Target, a YgjP-like metallopeptidase domain-containing protein from Actinomycetes: MPALISKWEQKLDLKVPRWSIRRMKTKWGSCNRETRHIWINVELAKKHPDCLEYILVHEMTHYLERNHGERFTTLMDGFMPDWRSRRDQLNDAPLAEEDWEQRRA
Starting nanobody, the binder, numbered sequentially along the chain: EVQLVESGGGLVQAGGSLRLSCAASGSTVSNQFVGWYRQAPGKQRVVVASITRGGFTEYSNSVKGRFTISRDNAKNTVYLQMNSLKPEDTAVYYCWLFIRGEGLYWGQGTQVTVSS
Both the structures and the effects on binding described here were computed from models, and no experiment has yet tested them.

The starting nanobody served as the first working design, to be replaced only by a mutant predicted to bind better. The first mutant paired F33V in CDR1 with F56T in CDR2. One would have expected it, from the modelling, to bind the target far more weakly than the working design. F33 had packed against the target's L75, G78 and F79, and F56 against its K11. The model could no longer place the mutant reliably, so there were no new contacts to compare. Both swaps removed an aromatic ring, which may have cost packing, but the pair doesn't show which loss mattered more.

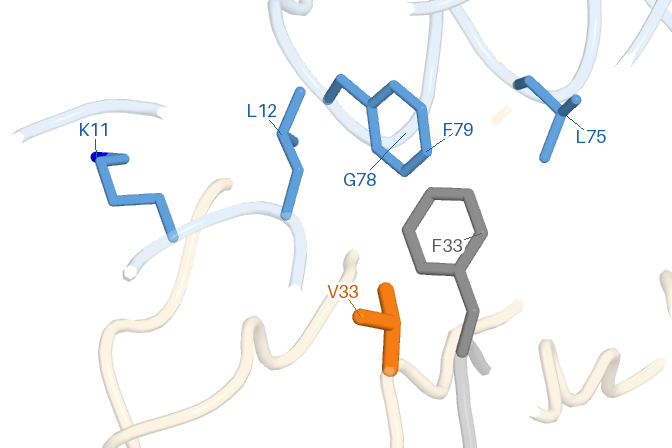
Close-up of F33V, with the old side chain in gray, the new one in orange and the target's K11, L12, L75, G78 and F79 in blue. Throughout, dashed lines are the polar contacts of just the one model drawn; the description keeps to bonds found in a majority of the models.

The next mutant carried a single swap in CDR3, F98Y. With it, the modelled complex seemed more tightly bound, and Y98 was kept. F98 had rested on the target's L64 and L75. Y98 still packed on L75, and its side chain now hydrogen-bonded to the backbone of L64 and to E65. The likely reason is that tyrosine keeps the aromatic ring and adds a hydroxyl that can serve polar neighbors.

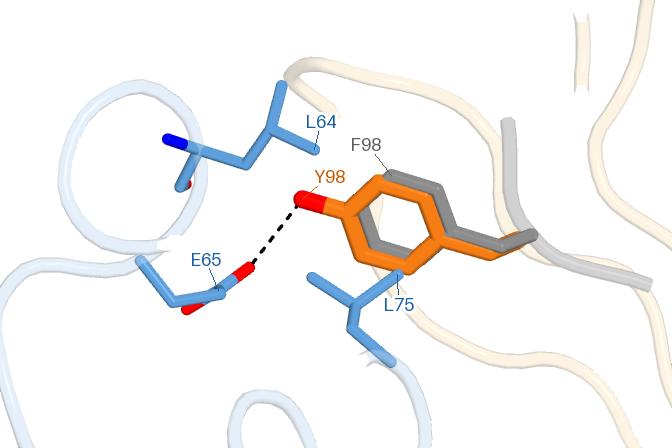
Close-up of F98Y beside the target's L64, E65 and L75.

F33V then came back, this time joined by Y98N. Swapping in this pair was predicted to leave a far weaker binder of the target. At stake were F33's packing on L75, G78 and F79, and Y98's hydrogen bonds and packing around L64, E65 and L75. Again the model gave no trustworthy placement. Asparagine is polar but has no ring, which may have hurt at 98, though F33V could equally have been to blame.

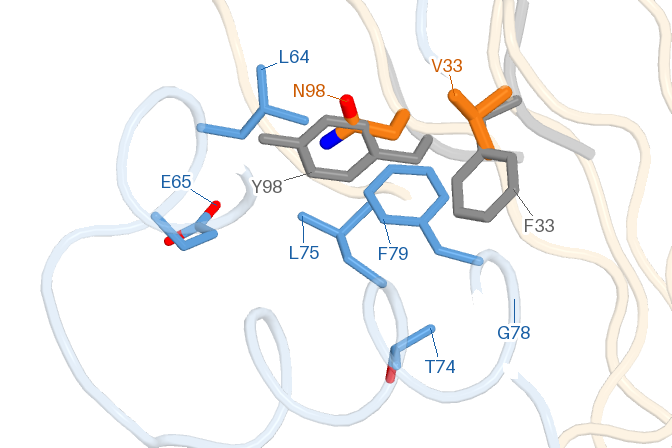
Close-up of Y98N and F33V beside the target's L64, E65, T74, L75, G78 and F79.

Another double mutant combined F56L in CDR2 with Y98V in CDR3. It would be expected, on the computed ranking, to bind the target far more weakly than the working design. F56 had packed on the target's K11, while Y98 had held L64, E65 and L75. No dependable pose emerged for the mutant. Valine is small and its side chain can't hydrogen-bond, so it probably couldn't do tyrosine's work, but the share owed to F56L stayed unknown.

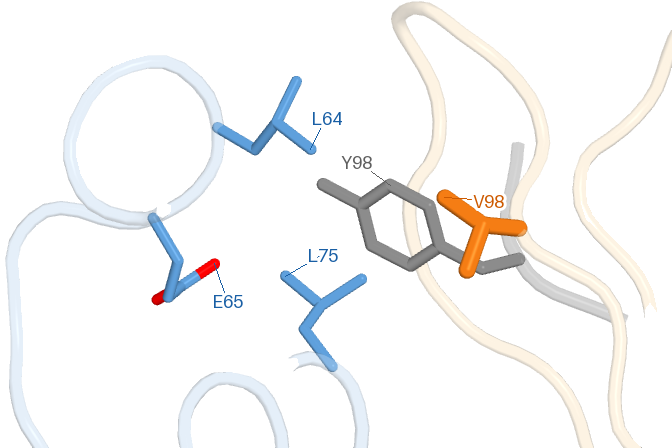
Close-up of Y98V beside the target's L64, E65 and L75.

Next came E58L in CDR2 with E102R in CDR3. With these swaps, the modelled complex seemed more loosely bound. E58 had formed a salt bridge with the target's K11 and packed on P81; L58 gave up the charge and packed on F79 and P81. E102 had only brushed against R71, and R102 found no lasting partner. Nearby, F56 gained packing on Q10 and Y98 on L64. These contacts didn't clearly account for the result, and the two swaps can't be told apart.

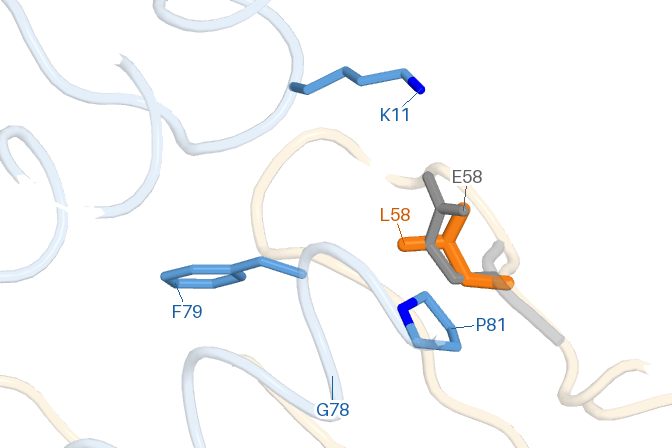
Close-up of E58L beside the target's K11, G78, F79 and P81.

The following mutant joined R53I in CDR2 to Y98K in CDR3. Swapping both in was predicted to leave a far weaker binder. R53 had made a salt bridge with the target's D13, which isoleucine, being uncharged, can't replace. K98 could in principle attract E65, but it has no aromatic ring to lay against L75. The mutant's pose was too uncertain to read. Losing the ring at 98 may have contributed, though the pair leaves that open.

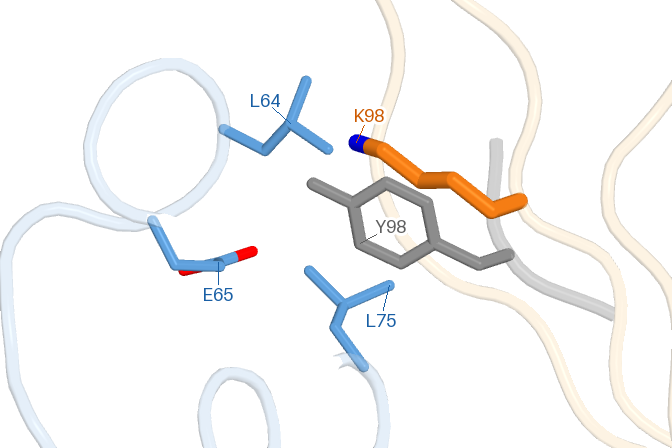
Close-up of Y98K beside the target's L64, E65 and L75.

E58Y, in CDR2, was tried alone. One would have expected this mutant, by prediction, to bind the target far more weakly than the working design. Its contacts alone would not have suggested that: E58's salt bridge with K11 was gone, but Y58 hydrogen-bonded to K11 and packed on W8, F79 and P81. More contact did not mean better predicted binding. Perhaps so large a side chain fitted poorly here, but the listed contacts don't show it.

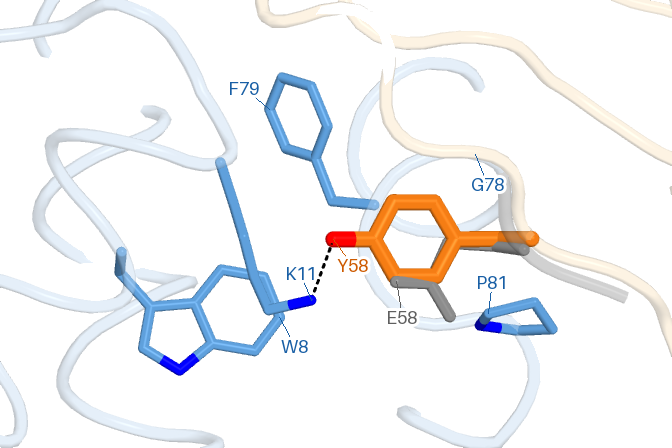
Close-up of E58Y beside the target's W8, K11, G78, F79 and P81.

T52A and R53Q, neighbors in CDR2, were swapped together. With them, the modelled complex seemed about as tightly bound as before, and the pair was not kept. T52's side chain had hydrogen-bonded to the backbone of K11, and R53 had its salt bridge with D13. A52 packed on F79 instead, while Q53 made only loose contact with its surroundings. Elsewhere, R100 moved out of its uneasy closeness to the target's R36, a like charge, and hydrogen-bonded to the backbone of L12. Such gains may have offset the losses.

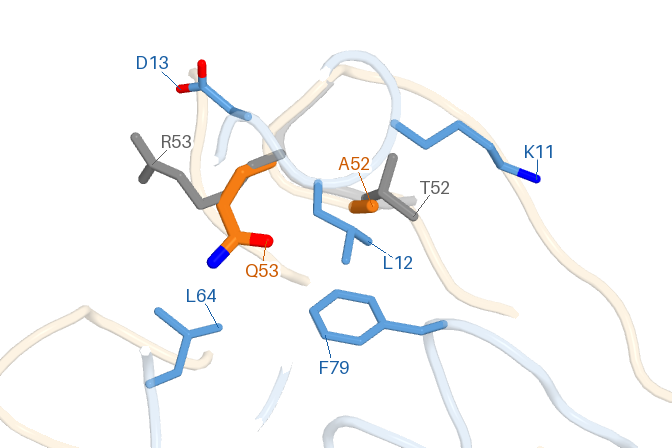
Close-up of R53Q and T52A beside the target's K11, L12, D13, L64 and F79.

F56L was then tested by itself. Swapping it in was predicted to leave a weaker binder of the target. L56 still packed on K11, as F56 had, but V47 lost its packing on P81 and E58 its salt bridge with K11; Y98 gained packing on L64. Leucine is greasy but not aromatic, so it may have offered K11 a poorer surface than phenylalanine's flat ring.

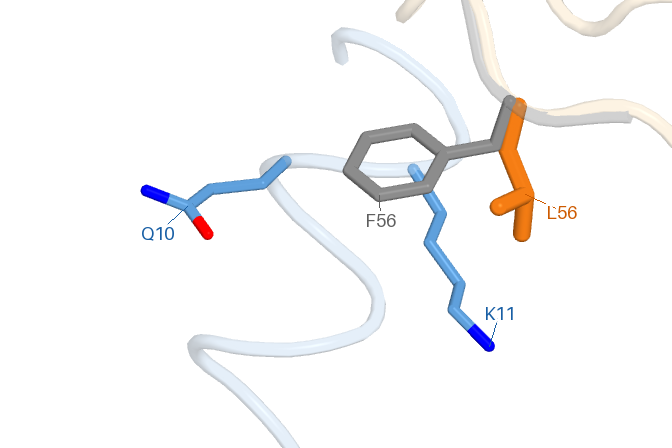
Close-up of F56L beside the target's Q10 and K11.

The next pair was S50N in CDR2 and G103Y in CDR3. This mutant would be expected, on the modelling, to bind the target far more weakly than the working design. S50 had packed on G78 and hydrogen-bonded to its backbone through the side chain; G103 had sat near R71 without firm contact. The mutant's placement was unreliable. Both new side chains are larger, so crowding is a possible cause, at either site or both.

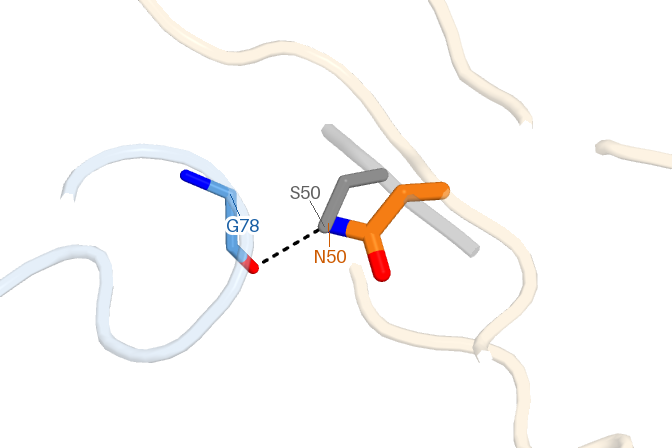
Close-up of S50N beside the target's G78.

R53K and E58P, both in CDR2, were paired next. With them, the modelled complex seemed far more tightly bound, and both were carried forward. On paper they gave something up: K53 only grazed L12 and D13 where R53 had made a salt bridge, and P58 kept the packing on P81 but not the salt bridge with K11. In return, T52 packed on F79, F56 on W8 and Y98 on L64. This added packing may explain part of the gain, which can't be divided between the swaps.

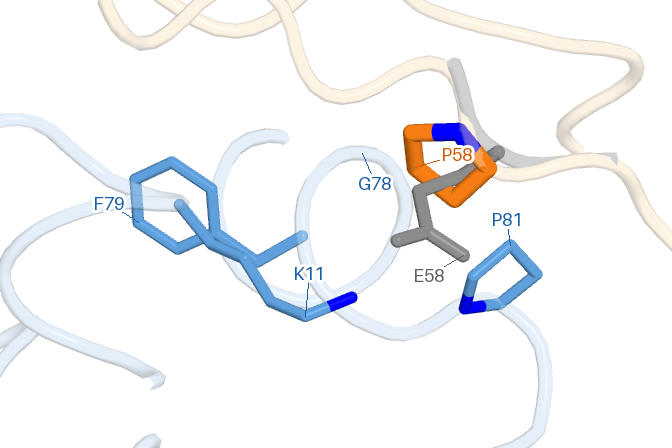
Close-up of E58P beside the target's K11, G78, F79 and P81.

In CDR3, L104W followed as a single swap. It was predicted to leave a weaker binder of the target. L104 had packed on R71 and T74; W104 packed on T74 and L75. Around it, T52 lost F79, W96 lost T74, and Y98 lost its hydrogen bond to the backbone of L64. The much bulkier tryptophan may have disturbed its neighbors.

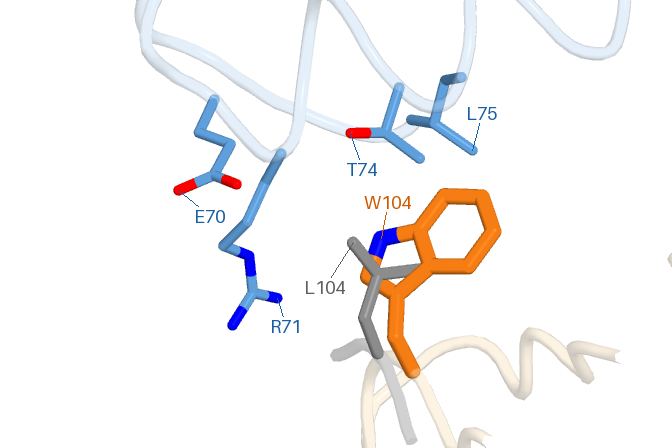
Close-up of L104W beside the target's E70, R71, T74 and L75.

F33N in CDR1 and F56Y in CDR2 were introduced together. One would have expected this mutant, from its computed ranking, to bind the target more tightly than the working design, and it took over that role. N33 kept packing on L75 and F79 but let go of G78. Y56 stayed on W8 and K11, just as F56 had, and T52 gained packing on L12. These small shifts hardly explain the improvement, and neither swap can claim it alone.

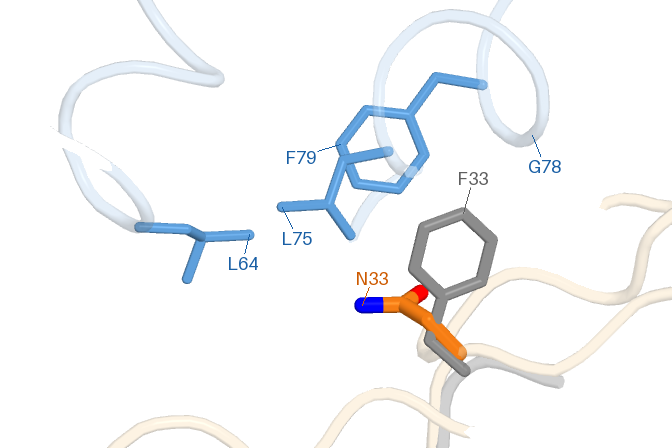
Close-up of F33N beside the target's L64, L75, G78 and F79.

N33F and P58E restored the starting residues at two positions. With both, the modelled complex seemed far more loosely bound. F33 regained G78, and E58 regained its salt bridge with K11 while still packing on P81. But T52 lost its packing on L12 and F79, and K53 lost its packing on D13. The recovered charge pair evidently didn't make up for the rest in the prediction, though which reversal did the harm is unclear.

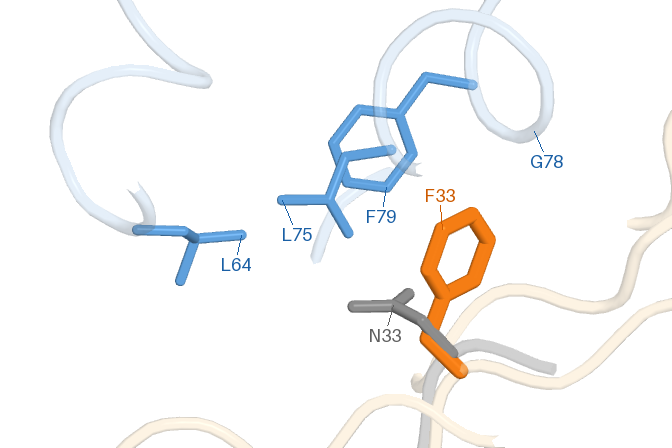
Close-up of N33F beside the target's L64, L75, G78 and F79.

Position 104 was revisited with L104N. Swapping it in was predicted to leave an about equally good binder, and L104 stayed. L104 had packed on E70, R71 and T74, whereas N104 touched only T74. Y37 traded its hydrogen bond to D77 for others to the backbones of T74 and G78; W96 gained L75 as N33 lost it. The gains and losses may roughly have cancelled.

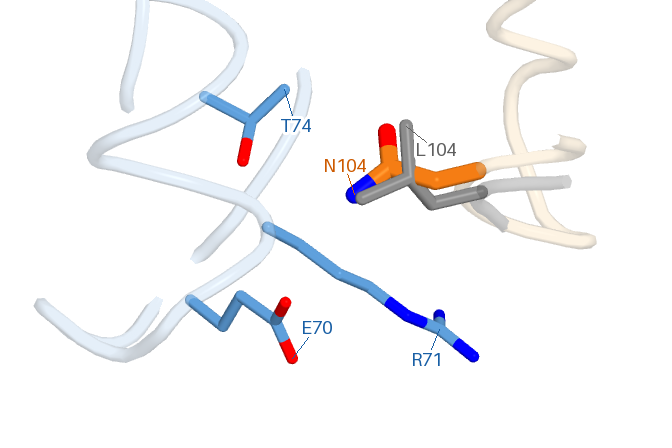
Close-up of L104N beside the target's E70, R71 and T74.

W96R, also in CDR3, was another single swap. The mutant would be expected, by prediction, to bind the target more weakly than the working design. W96 had packed on T74 and G78. R96 kept T74, adding a hydrogen bond to its backbone, but lost G78. Y37 also gained a hydrogen bond to T74's backbone, while N33 lost L75 and T52 lost L12. Arginine's polar reach probably didn't replace tryptophan's broad aromatic surface.

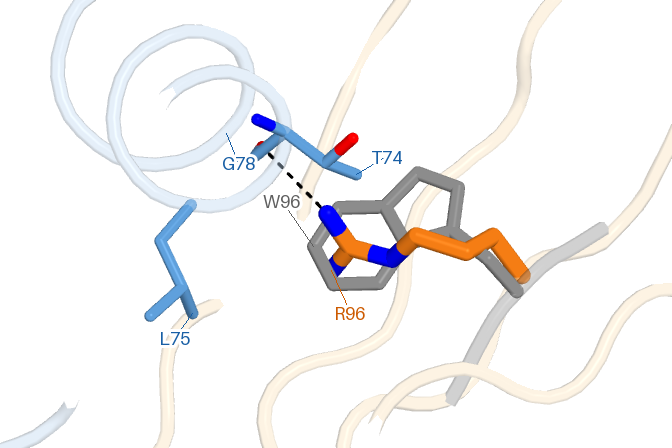
Close-up of W96R beside the target's T74, L75 and G78.

G55N and Y56F, side by side in CDR2, were swapped together. With them, the modelled complex seemed about as tightly bound, so neither was adopted. N55 came no closer to K11 than G55 had, and F56 packed on W8 and K11 exactly as Y56 did. T52 lost its packing on L12. Keeping a ring at 56 may be why so little changed.

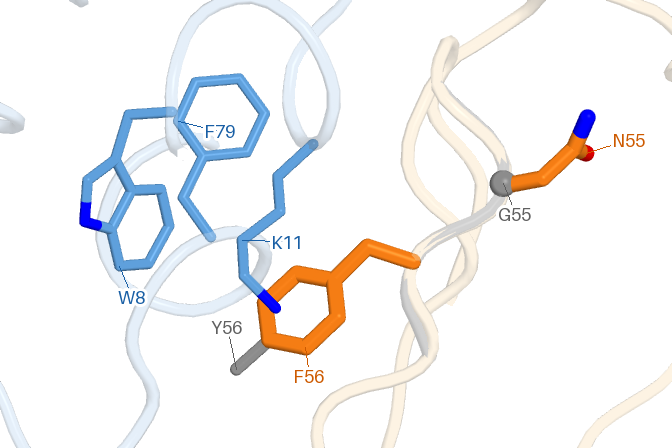
Close-up of Y56F and G55N beside the target's W8, K11 and F79.

The best design overall was therefore the F33N, F56Y mutant, which also carried F98Y, R53K and E58P and was predicted to bind far more tightly than the starting nanobody: EVQLVESGGGLVQAGGSLRLSCAASGSTVSNQNVGWYRQAPGKQRVVVASITKGGYTPYSNSVKGRFTISRDNAKNTVYLQMNSLKPEDTAVYYCWLYIRGEGLYWGQGTQVTVSS

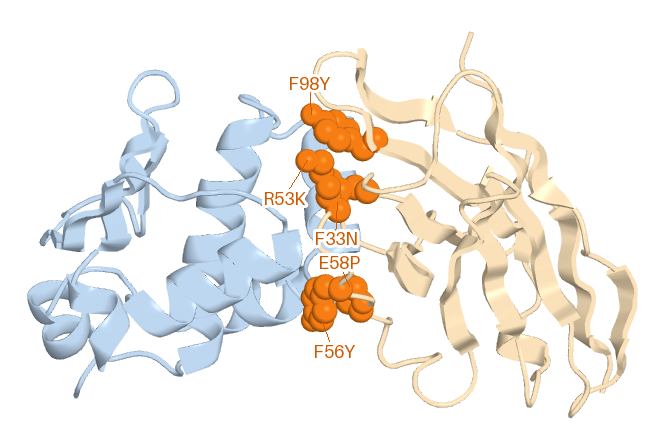
The whole final complex, with the target in pale blue, the binder in pale orange and the side chains that differ from the start as orange spheres.

Taken together, the predictions favor a binder that lays aromatic and compact greasy side chains over the target's W8, L64, T74, L75, F79 and P81, with polar groups placed to meet its neighboring charges and exposed backbone. Position 98 wants tyrosine, which improved on phenylalanine by itself; asparagine, valine and lysine all appeared in far weaker mutants, though always with a second swap. Position 56 wants an aromatic ring over W8 and K11: leucine alone was worse, while tyrosine and phenylalanine looked interchangeable. Position 96 favors tryptophan over arginine. At 104, leucine or asparagine served, but tryptophan was too much.

Position 58 is best kept compact against P81. Proline was in the best design, and tyrosine alone was far worse despite its many contacts. Position 53 can carry a positive charge toward D13, though glutamine was tolerated alongside T52A. Serine at 50 suits the backbone of G78, and the one larger replacement failed in company with G103Y. Asparagine at 33 worked alongside Y56, but its own contribution was never isolated. Above all, avoid judging a swap by its own contacts: a salt bridge with K11 was not needed, and extra contacts at 58 did not help.